Shaping a minibinder against a SnoaL-like protein

The target is a SnoaL-like domain-containing protein from the fungal family Mycosphaerellaceae, and the sequence used here may be just one domain of it.

Target sequence: MLPSPSDSNASCDSGISSPNDSLSEADIAKQLEQSIYDDVEAVNKRNFGRDGPLYRRKASYWIAEVTAGLASKTLTCDEFVQAVKARTAANPGYRLRAIDFTTTVDTKNGRAEIFANMEVSGGWDGVVVPNVTLCEYHRIDGKWYHVAHRSMPGMDPNMLR

The site spans several strands, which present Thr102, Glu113, Phe115, Val132, Leu134 and Arg150, and loops that carry Gly69, Leu70, Met152 and Met155. Facing it is a 63-residue binder with three helices.

Starting binder: SSPIEEYEREMRRQLEGMDKPRQIRAIRLALKFLNYAINHGMDSDWLRAQKAVMEKLLEEVKA

Predicted complex (target, then binder):
């Protein structure tokens, strides 16, 4: 566990406080984008524990919207993490890689969005599958929380055979 | 039939289970993703064909 008390880690305030704070939209964007990198790393390391990054900083009303074309269903955080865990168990080589982000932060209204351009590998021999994910965030009591994860896997014509 | 015709048929089938506001929201979200992908280095004939289908479906649902 934590081997000793650590003064150097004390009191790092990770929250975004009132609208009068000095944090720029770029600083907020960087923090939110880092959380996506942390999620990707957690999946790749098979870190699915409830104390890990995949469960951190999610609003109580968080959803994953899982779509197949236009049809969708919503999952809770735990249901989503368990689904990802099952996928990685069925595909031991399964890996995610974040390519880039397009991030919009609206500090006036306490909303942010990130389009994450992702690649998925290890499920099919030699195939890297692109995946675009939309992550939505709200500021709640001065802190930024993930509120929605939406992905729209492509309808590959080979998958329709 | 062609892959894009099969794609359109499946999308129409999925819409039948939704009321009109849900149909519009779903198509608009799909277009949001497709536009993003096309504009960010993932442009392809297949994505543009999907986009054309979604634009046609949106017009039909709104009519």
């Amino acid at each position: 566990m934590l081997p000793s008390p650590s003064d150097s880690n004390a009191s790092c305030d990770s929250g975004i406080s009132s609208p009068n704070d000095s944090l720029s939209e770029a600083d907020i964007a960087k923090q939110l984008e880092q959380s996506i990198y942390d999620d990707v790393e957690a999946v790749n390391k098979r870190n699915f524990g409830r104390d890990g990054p995949l469960y951190r900083r999610k609003a109580s009303y968080w959803i994953a919207e899982v779509t197949a074309g236009l049809a969708s269903k919503t999952l809770t955080c735990d249901e989503f993490v368990q689904a990802v865990k099952a996928r990685t168990a069925a595909n031991p080589g399964y890996r995610l890689r974040a390519i880039d982000f397009t991030t919009t932060v609206d500090t006036k209204n306490g909303r942010a969005e990130i389009f994450a351009n992702m690649e998925v590998s290890g499920g099919w021999d030699g195939v890297v599958v692109p995946n675009v994910t939309l992550c939505e965030y709200h500021r709640i009591d001065g802190k930024w929380y993930h509120v929605a994860h939406r992905s729209m896997p492509g309808m590959d014509p080979n998958m329709l055979r | 039939s062609s892959p894009i015709e099969e794609y359109e048929r499946e999308m129409r089938r999925q819409l039948e289970g939704m009321d009109k506001p849900r149909q519009i929201r779903a198509i608009r979200l799909a277009l949001k993703f497709l536009n993003y992908a096309i504009n960010h280095g993932m442009d392809s004939d297949w994505l543009r064909a999907q986009k054309a289908v979604m634009e046609k479906l949106l017009e039909e649902v709104k009519a």

All structures and binding effects here are computed predictions, not measurements. Each variant is built on the best design so far, the incumbent, and compared with it. Residues numbered up to 63 are the binder's, and higher numbers belong to the target.

Met11→Asn, in the first helix, is expected to weaken binding. Methionine rests against target Gly69 and Leu70, while asparagine keeps only Leu70 and adds a hydrogen bond to its backbone. That bond apparently does not repay the loss of a longer, nonpolar side chain.

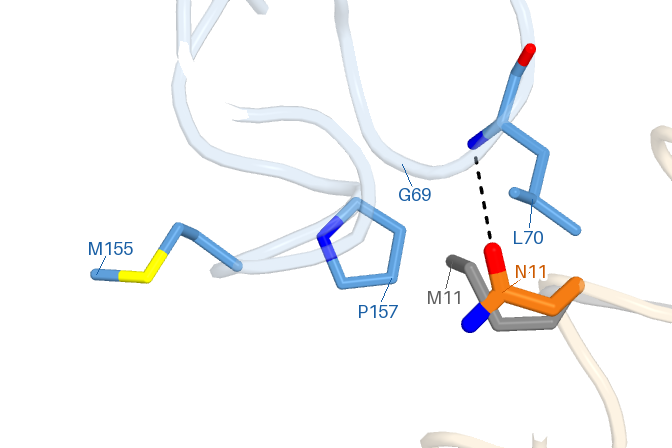
Met11→Asn near target Gly69, Leu70, Met155 and Pro157, with the old side chain gray, the new one orange and the target's residues blue. These views use one predicted model apiece and draw its polar contacts as dashes; the text goes by what most predictions agree on, which may be fewer bonds.

Tyr7→Arg, also in the first helix, yields a tighter predicted binder and becomes the incumbent. Tyrosine only grazes target Leu160, and arginine only grazes Gly69. Elsewhere, Gln14 settles against Leu70, and Tyr36 trades contact with Thr102 for a hydrogen bond to Asp100. Arginine's own contacts do not explain the gain.

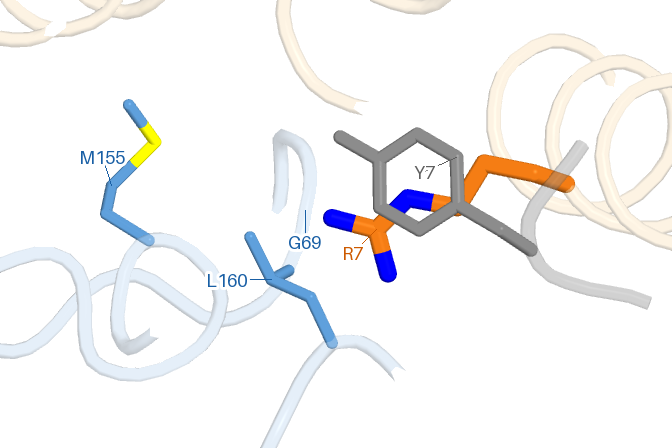
Tyr7→Arg near target Gly69, Met155 and Leu160.

The Ala30→Gly variant is predicted to bind more weakly than the incumbent. Alanine's methyl group, on the second helix, sits against target Met152, which glycine hardly reaches. Met11 also loses Gly69, and Tyr36 its bond to Asp100. Glycine probably leaves a gap, and it tends to loosen helices too.

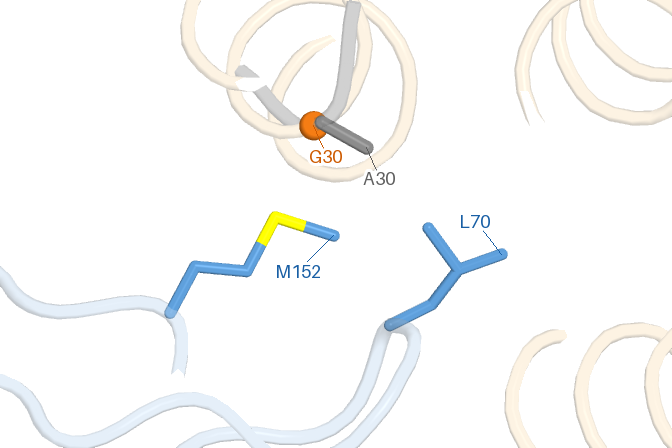
Ala30→Gly near target Leu70 and Met152.

Met18→Lys with Ala37→Gln is expected to improve binding, and both are carried forward. In the loop after the first helix, lysine replaces methionine's packing on target Leu70 with a hydrogen bond to its backbone. On the second helix, where alanine just brushes Met155, glutamine is long enough to lie against Val132 and bond to the Met155 backbone. This variant alone cannot divide the credit.

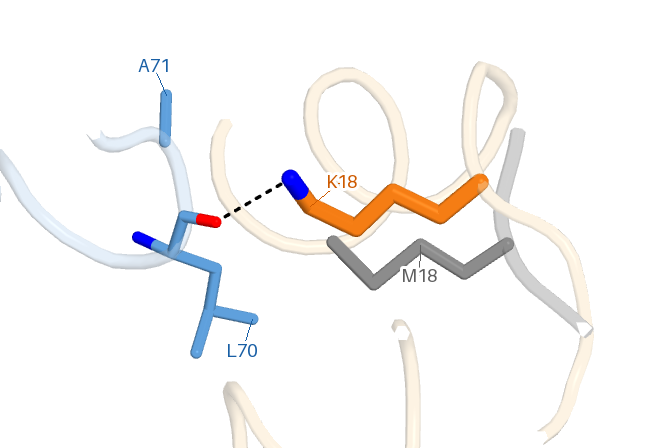
Met18→Lys near target Leu70 and Ala71.

Tyr36→His with Leu47→Val yields a binder predicted to match the incumbent, which stays. Histidine, on the second helix, keeps tyrosine's contacts with target Phe115 and Val132, gives up Thr102 and hydrogen-bonds to Asn117, while the binder's His40 picks up Thr102. In the third helix, the shorter valine loses leucine's contact with Pro157. The gains and losses may simply cancel.

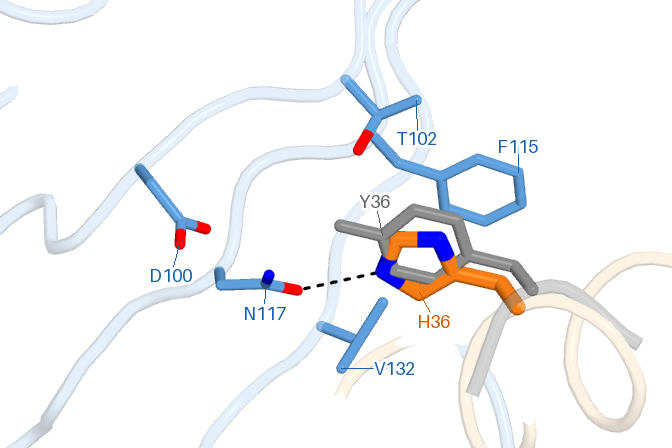
Tyr36→His near target Asp100, Thr102, Phe115, Asn117 and Val132.

The variant with Leu34→Met and Tyr36→Phe is predicted to show weaker binding. Leucine, on the second helix, nestles against target Met155, but methionine makes only glancing contact. Phenylalanine keeps tyrosine's packing partners and adds Asn117. Either the looser fit at 34 or the missing hydroxyl at 36 could be responsible.

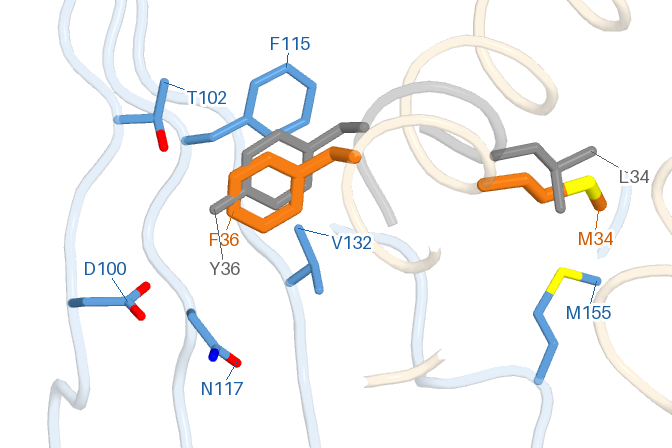
Tyr36→Phe and Leu34→Met near target Asp100, Thr102, Phe115, Asn117, Val132 and Met155.

Met11→Gly with Gln37→Gly is expected to weaken binding. Position 11 goes from covering target Gly69 and Leu70 to skimming Leu70, and position 37 loses both Val132 and its bond to the Met155 backbone. Stripping two helical side chains likely costs both surface contact and helix stability.

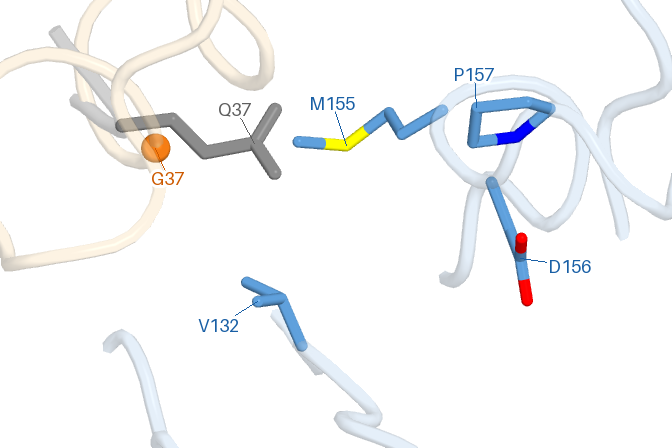
Gln37→Gly near target Val132, Met155, Asp156 and Pro157.

Lys32→Asn with Phe33→Val, in the middle of the second helix, yields a looser predicted binder. Lysine forms a salt bridge with target Glu113, which neutral asparagine cannot do. Phenylalanine reaches Phe115, Val132, Leu134, Arg150 and Met152, and valine retains just Val132 and Met152. The binder shifts on the target, suggesting that one or both original residues help hold it in place.

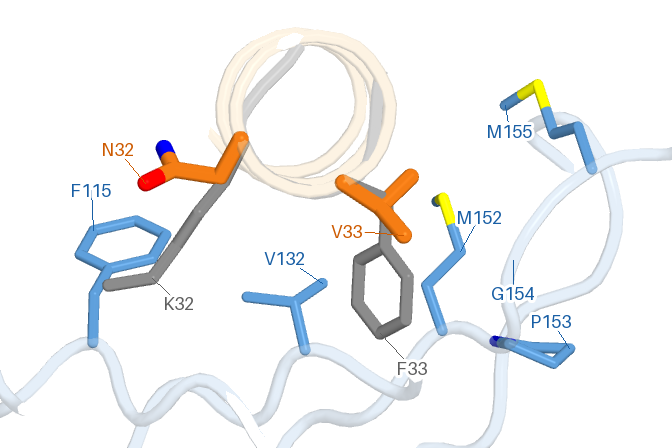
Phe33→Val and Lys32→Asn near target Phe115, Val132, Met152, Pro153, Gly154 and Met155, with the old binder laid onto the new pose.

The Gln14→Trp variant is predicted to bind far more weakly. From the first helix, glutamine hydrogen-bonds to the backbone of target Ala68, Leu70 and Ala71. Tryptophan keeps only the Leu70 bond, and Met11, Leu15 and Lys18 all lose contacts with the same loop. A slim amide that can both donate and accept hydrogen bonds seems to suit this exposed backbone much better than a bulky ring.

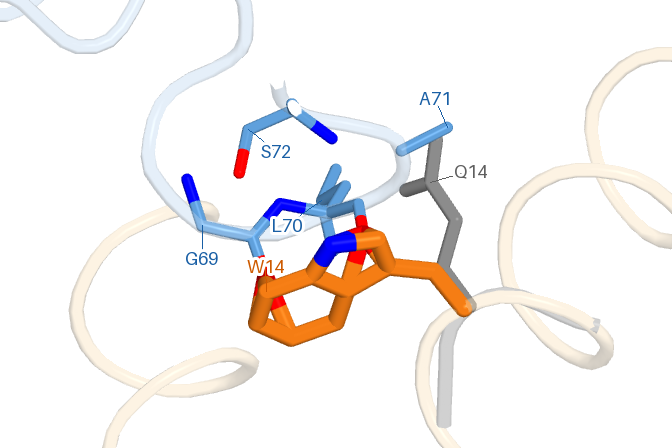
Gln14→Trp near target Gly69, Leu70, Ala71 and Ser72, with the old binder laid onto the new pose.

Met11→Asn, tried again on the current incumbent, is expected to weaken binding. Asparagine again loses target Gly69 and this time touches Leu70 without a hydrogen bond, while Gln14 loses its bond to Ala71. Methionine's nonpolar reach appears to be what this position supplies.

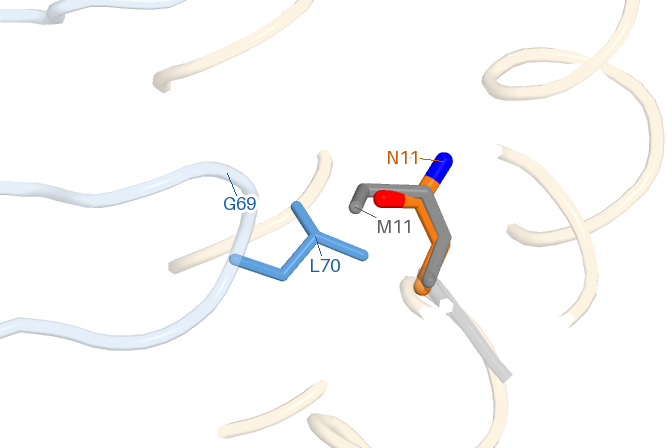
Met11→Asn near target Gly69 and Leu70.

Lys18→Leu with Leu29→Ile yields a much looser predicted binder. Leucine at 18 loses the bond to target Leu70 and finds no lasting contact. On the second helix, Leu29 lies against Arg150 and Met152, whereas isoleucine, which branches closer to the backbone, keeps only Arg150. Either loss could drive the drop.

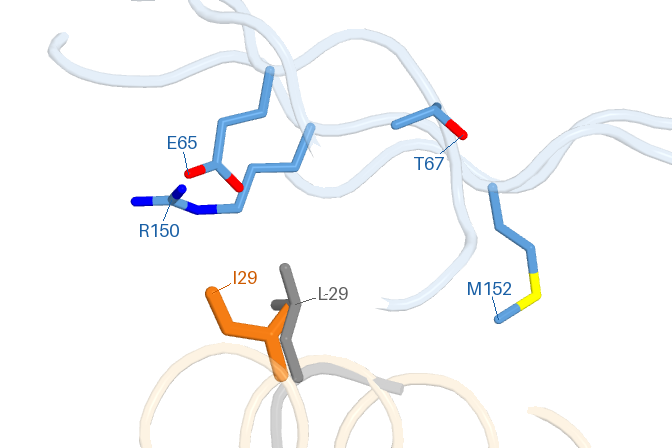
Leu29→Ile near target Glu65, Thr67, Arg150 and Met152.

The Ser44→Asp variant is predicted to bind on par with the incumbent, which stays. Serine, in the loop before the third helix, scarcely meets target Pro157, and aspartate makes no stable contact. At this edge of the interface there seems to be little to lose.

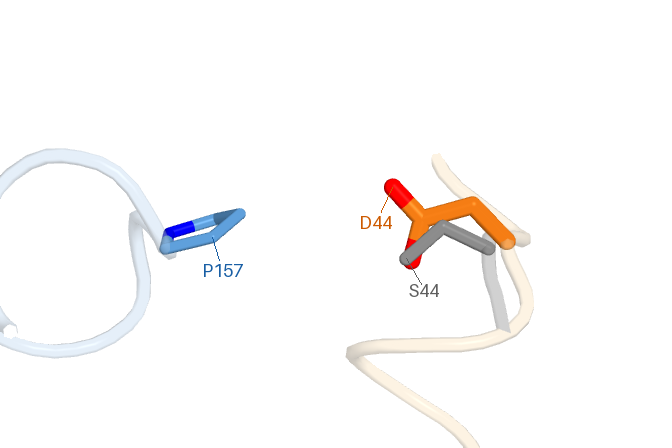
Ser44→Asp near target Pro157.

Lys18→Met is expected to leave binding about as is, so lysine stays. Methionine swaps the backbone bond to target Leu70 for packing against it, and either arrangement appears to serve. Because this undoes half of the earlier paired change at no clear cost, Gln37 is the likely source of that gain.

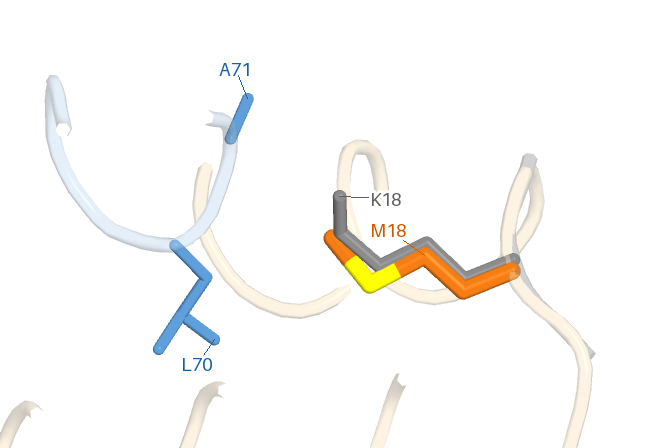
Lys18→Met near target Leu70 and Ala71.

Lys32→Tyr yields a far looser predicted binder. Lysine pairs its charged tip with target Glu113 and lays its stem along Phe115 and Leu134. With tyrosine, no reliable binding arrangement emerges, so there are no new contacts to read. Losing the charge, adding a rigid ring, or both may be the cause.

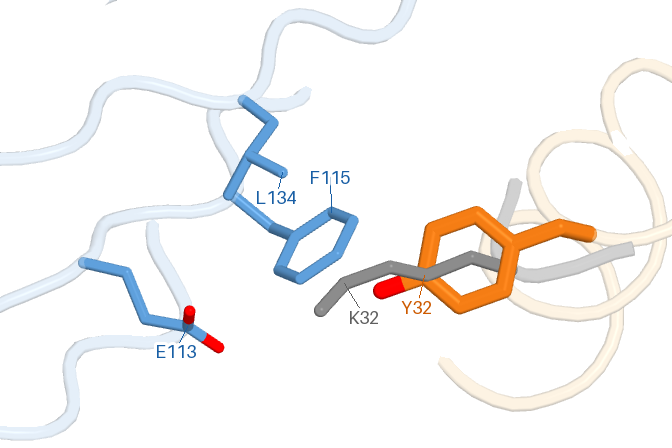
Lys32→Tyr near target Glu113, Phe115 and Leu134.

The Tyr36→Leu variant is predicted to show much weaker binding. Tyrosine spans target Thr102, Phe115 and Val132, but leucine reaches only Phe115, and the binder's Leu29 loses Arg150 and Met152. A flat ring seems to cover these strands better. Given the histidine and phenylalanine variants, a polar group on the ring may help too, though both came with a second change.

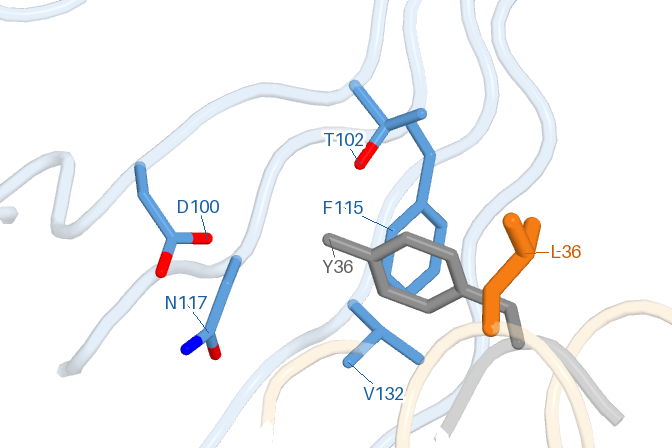
Tyr36→Leu near target Asp100, Thr102, Phe115, Asn117 and Val132.

Ala26→Ile with Ser44→Ala is expected to weaken binding sharply. Alanine at 26, on the second helix, fits against target Leu70, while isoleucine makes no lasting contact, and Gln14 and Lys18 lose backbone bonds to that loop. Position 44 gives up only its faint touch on Pro157. Since it tolerates aspartate, crowding at 26 is the likelier cause, though it is not tested alone.

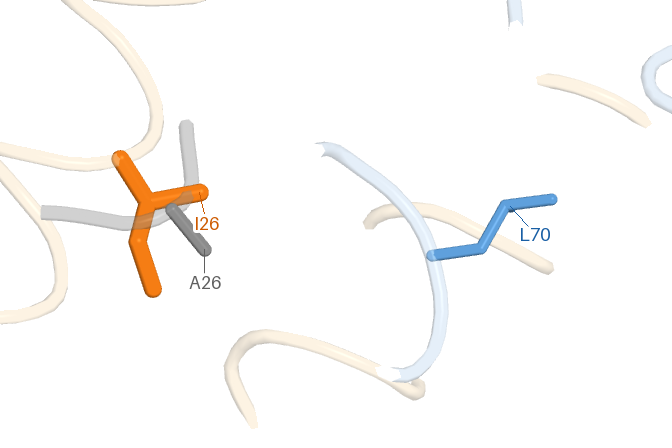
Ala26→Ile near target Leu70.

Leu29→Glu yields a much looser predicted binder. Leucine's contacts with target Arg150 and Met152 vanish, and glutamate forms no steady salt bridge with the arginine. The spot seems to call for nonpolar packing, and nearby target Glu65 may repel an acid.

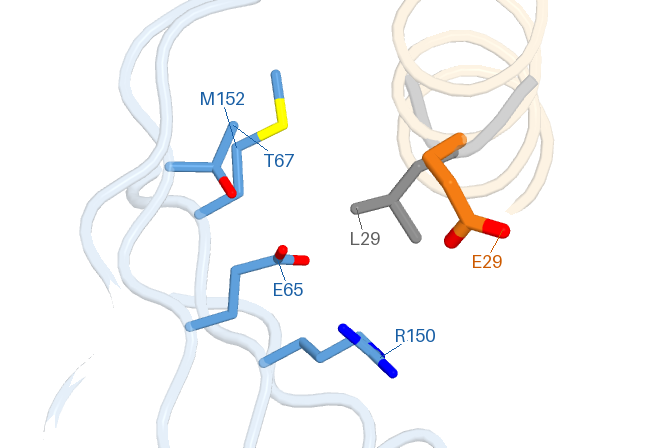
Leu29→Glu near target Glu65, Thr67, Arg150 and Met152.

The Ala30→Asn variant is predicted to show stronger binding, and it becomes the incumbent. By now alanine only brushes target Gly69, Leu70, Met152 and Met155. Asparagine fills out against Leu70 and Met152 and hydrogen-bonds to the Gly69 backbone. It appears to occupy the space between two target loops that glycine would leave emptier still.

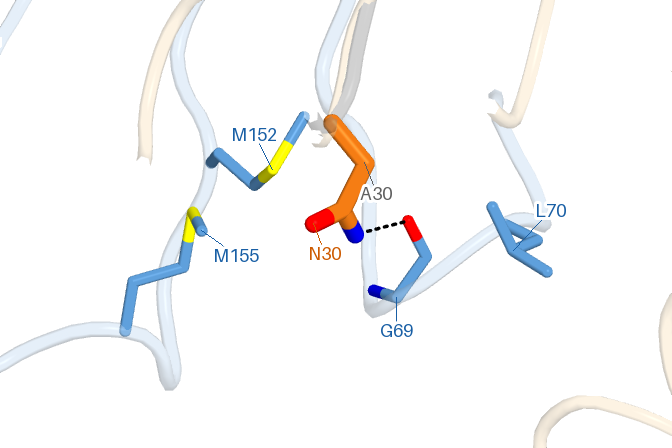
Ala30→Asn near target Gly69, Leu70, Met152 and Met155.

That variant is the best overall, carrying Tyr7→Arg, Met18→Lys, Ala30→Asn and Ala37→Gln. It is predicted to bind far better than the starting design, with a confidently modelled interface.

Final binder: SSPIEEREREMRRQLEGKDKPRQIRAIRLNLKFLNYQINHGMDSDWLRAQKAVMEKLLEEVKA

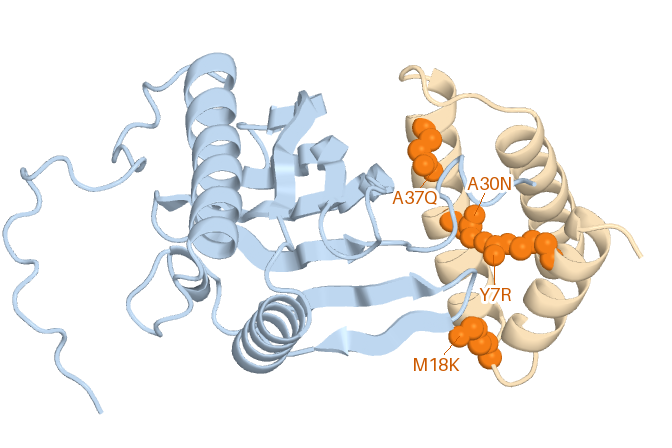
The final complex, with the target pale blue, the binder pale orange and the side chains that differ from the start shown as orange spheres.

The predictions favor a binder that both surrounds the target's Leu70 with nonpolar surface and bonds to the backbone of its loop. That means methionine at 11, glutamine at 14, asparagine at 30 and probably a small residue at 26, with either lysine or methionine at 18. Along the strands, they favor leucine at 29 against Met152, lysine at 32 for Glu113, a broadly packed phenylalanine at 33, a ring such as tyrosine at 36 and glutamine at 37 reaching Val132. Arginine at 7 is favored for unclear reasons, while 44 appears more forgiving. They argue against glycine in the contacting helices, added bulk at 14 and likely 26, an acid at 29, and giving up the lysine at 32 or the ring at 36.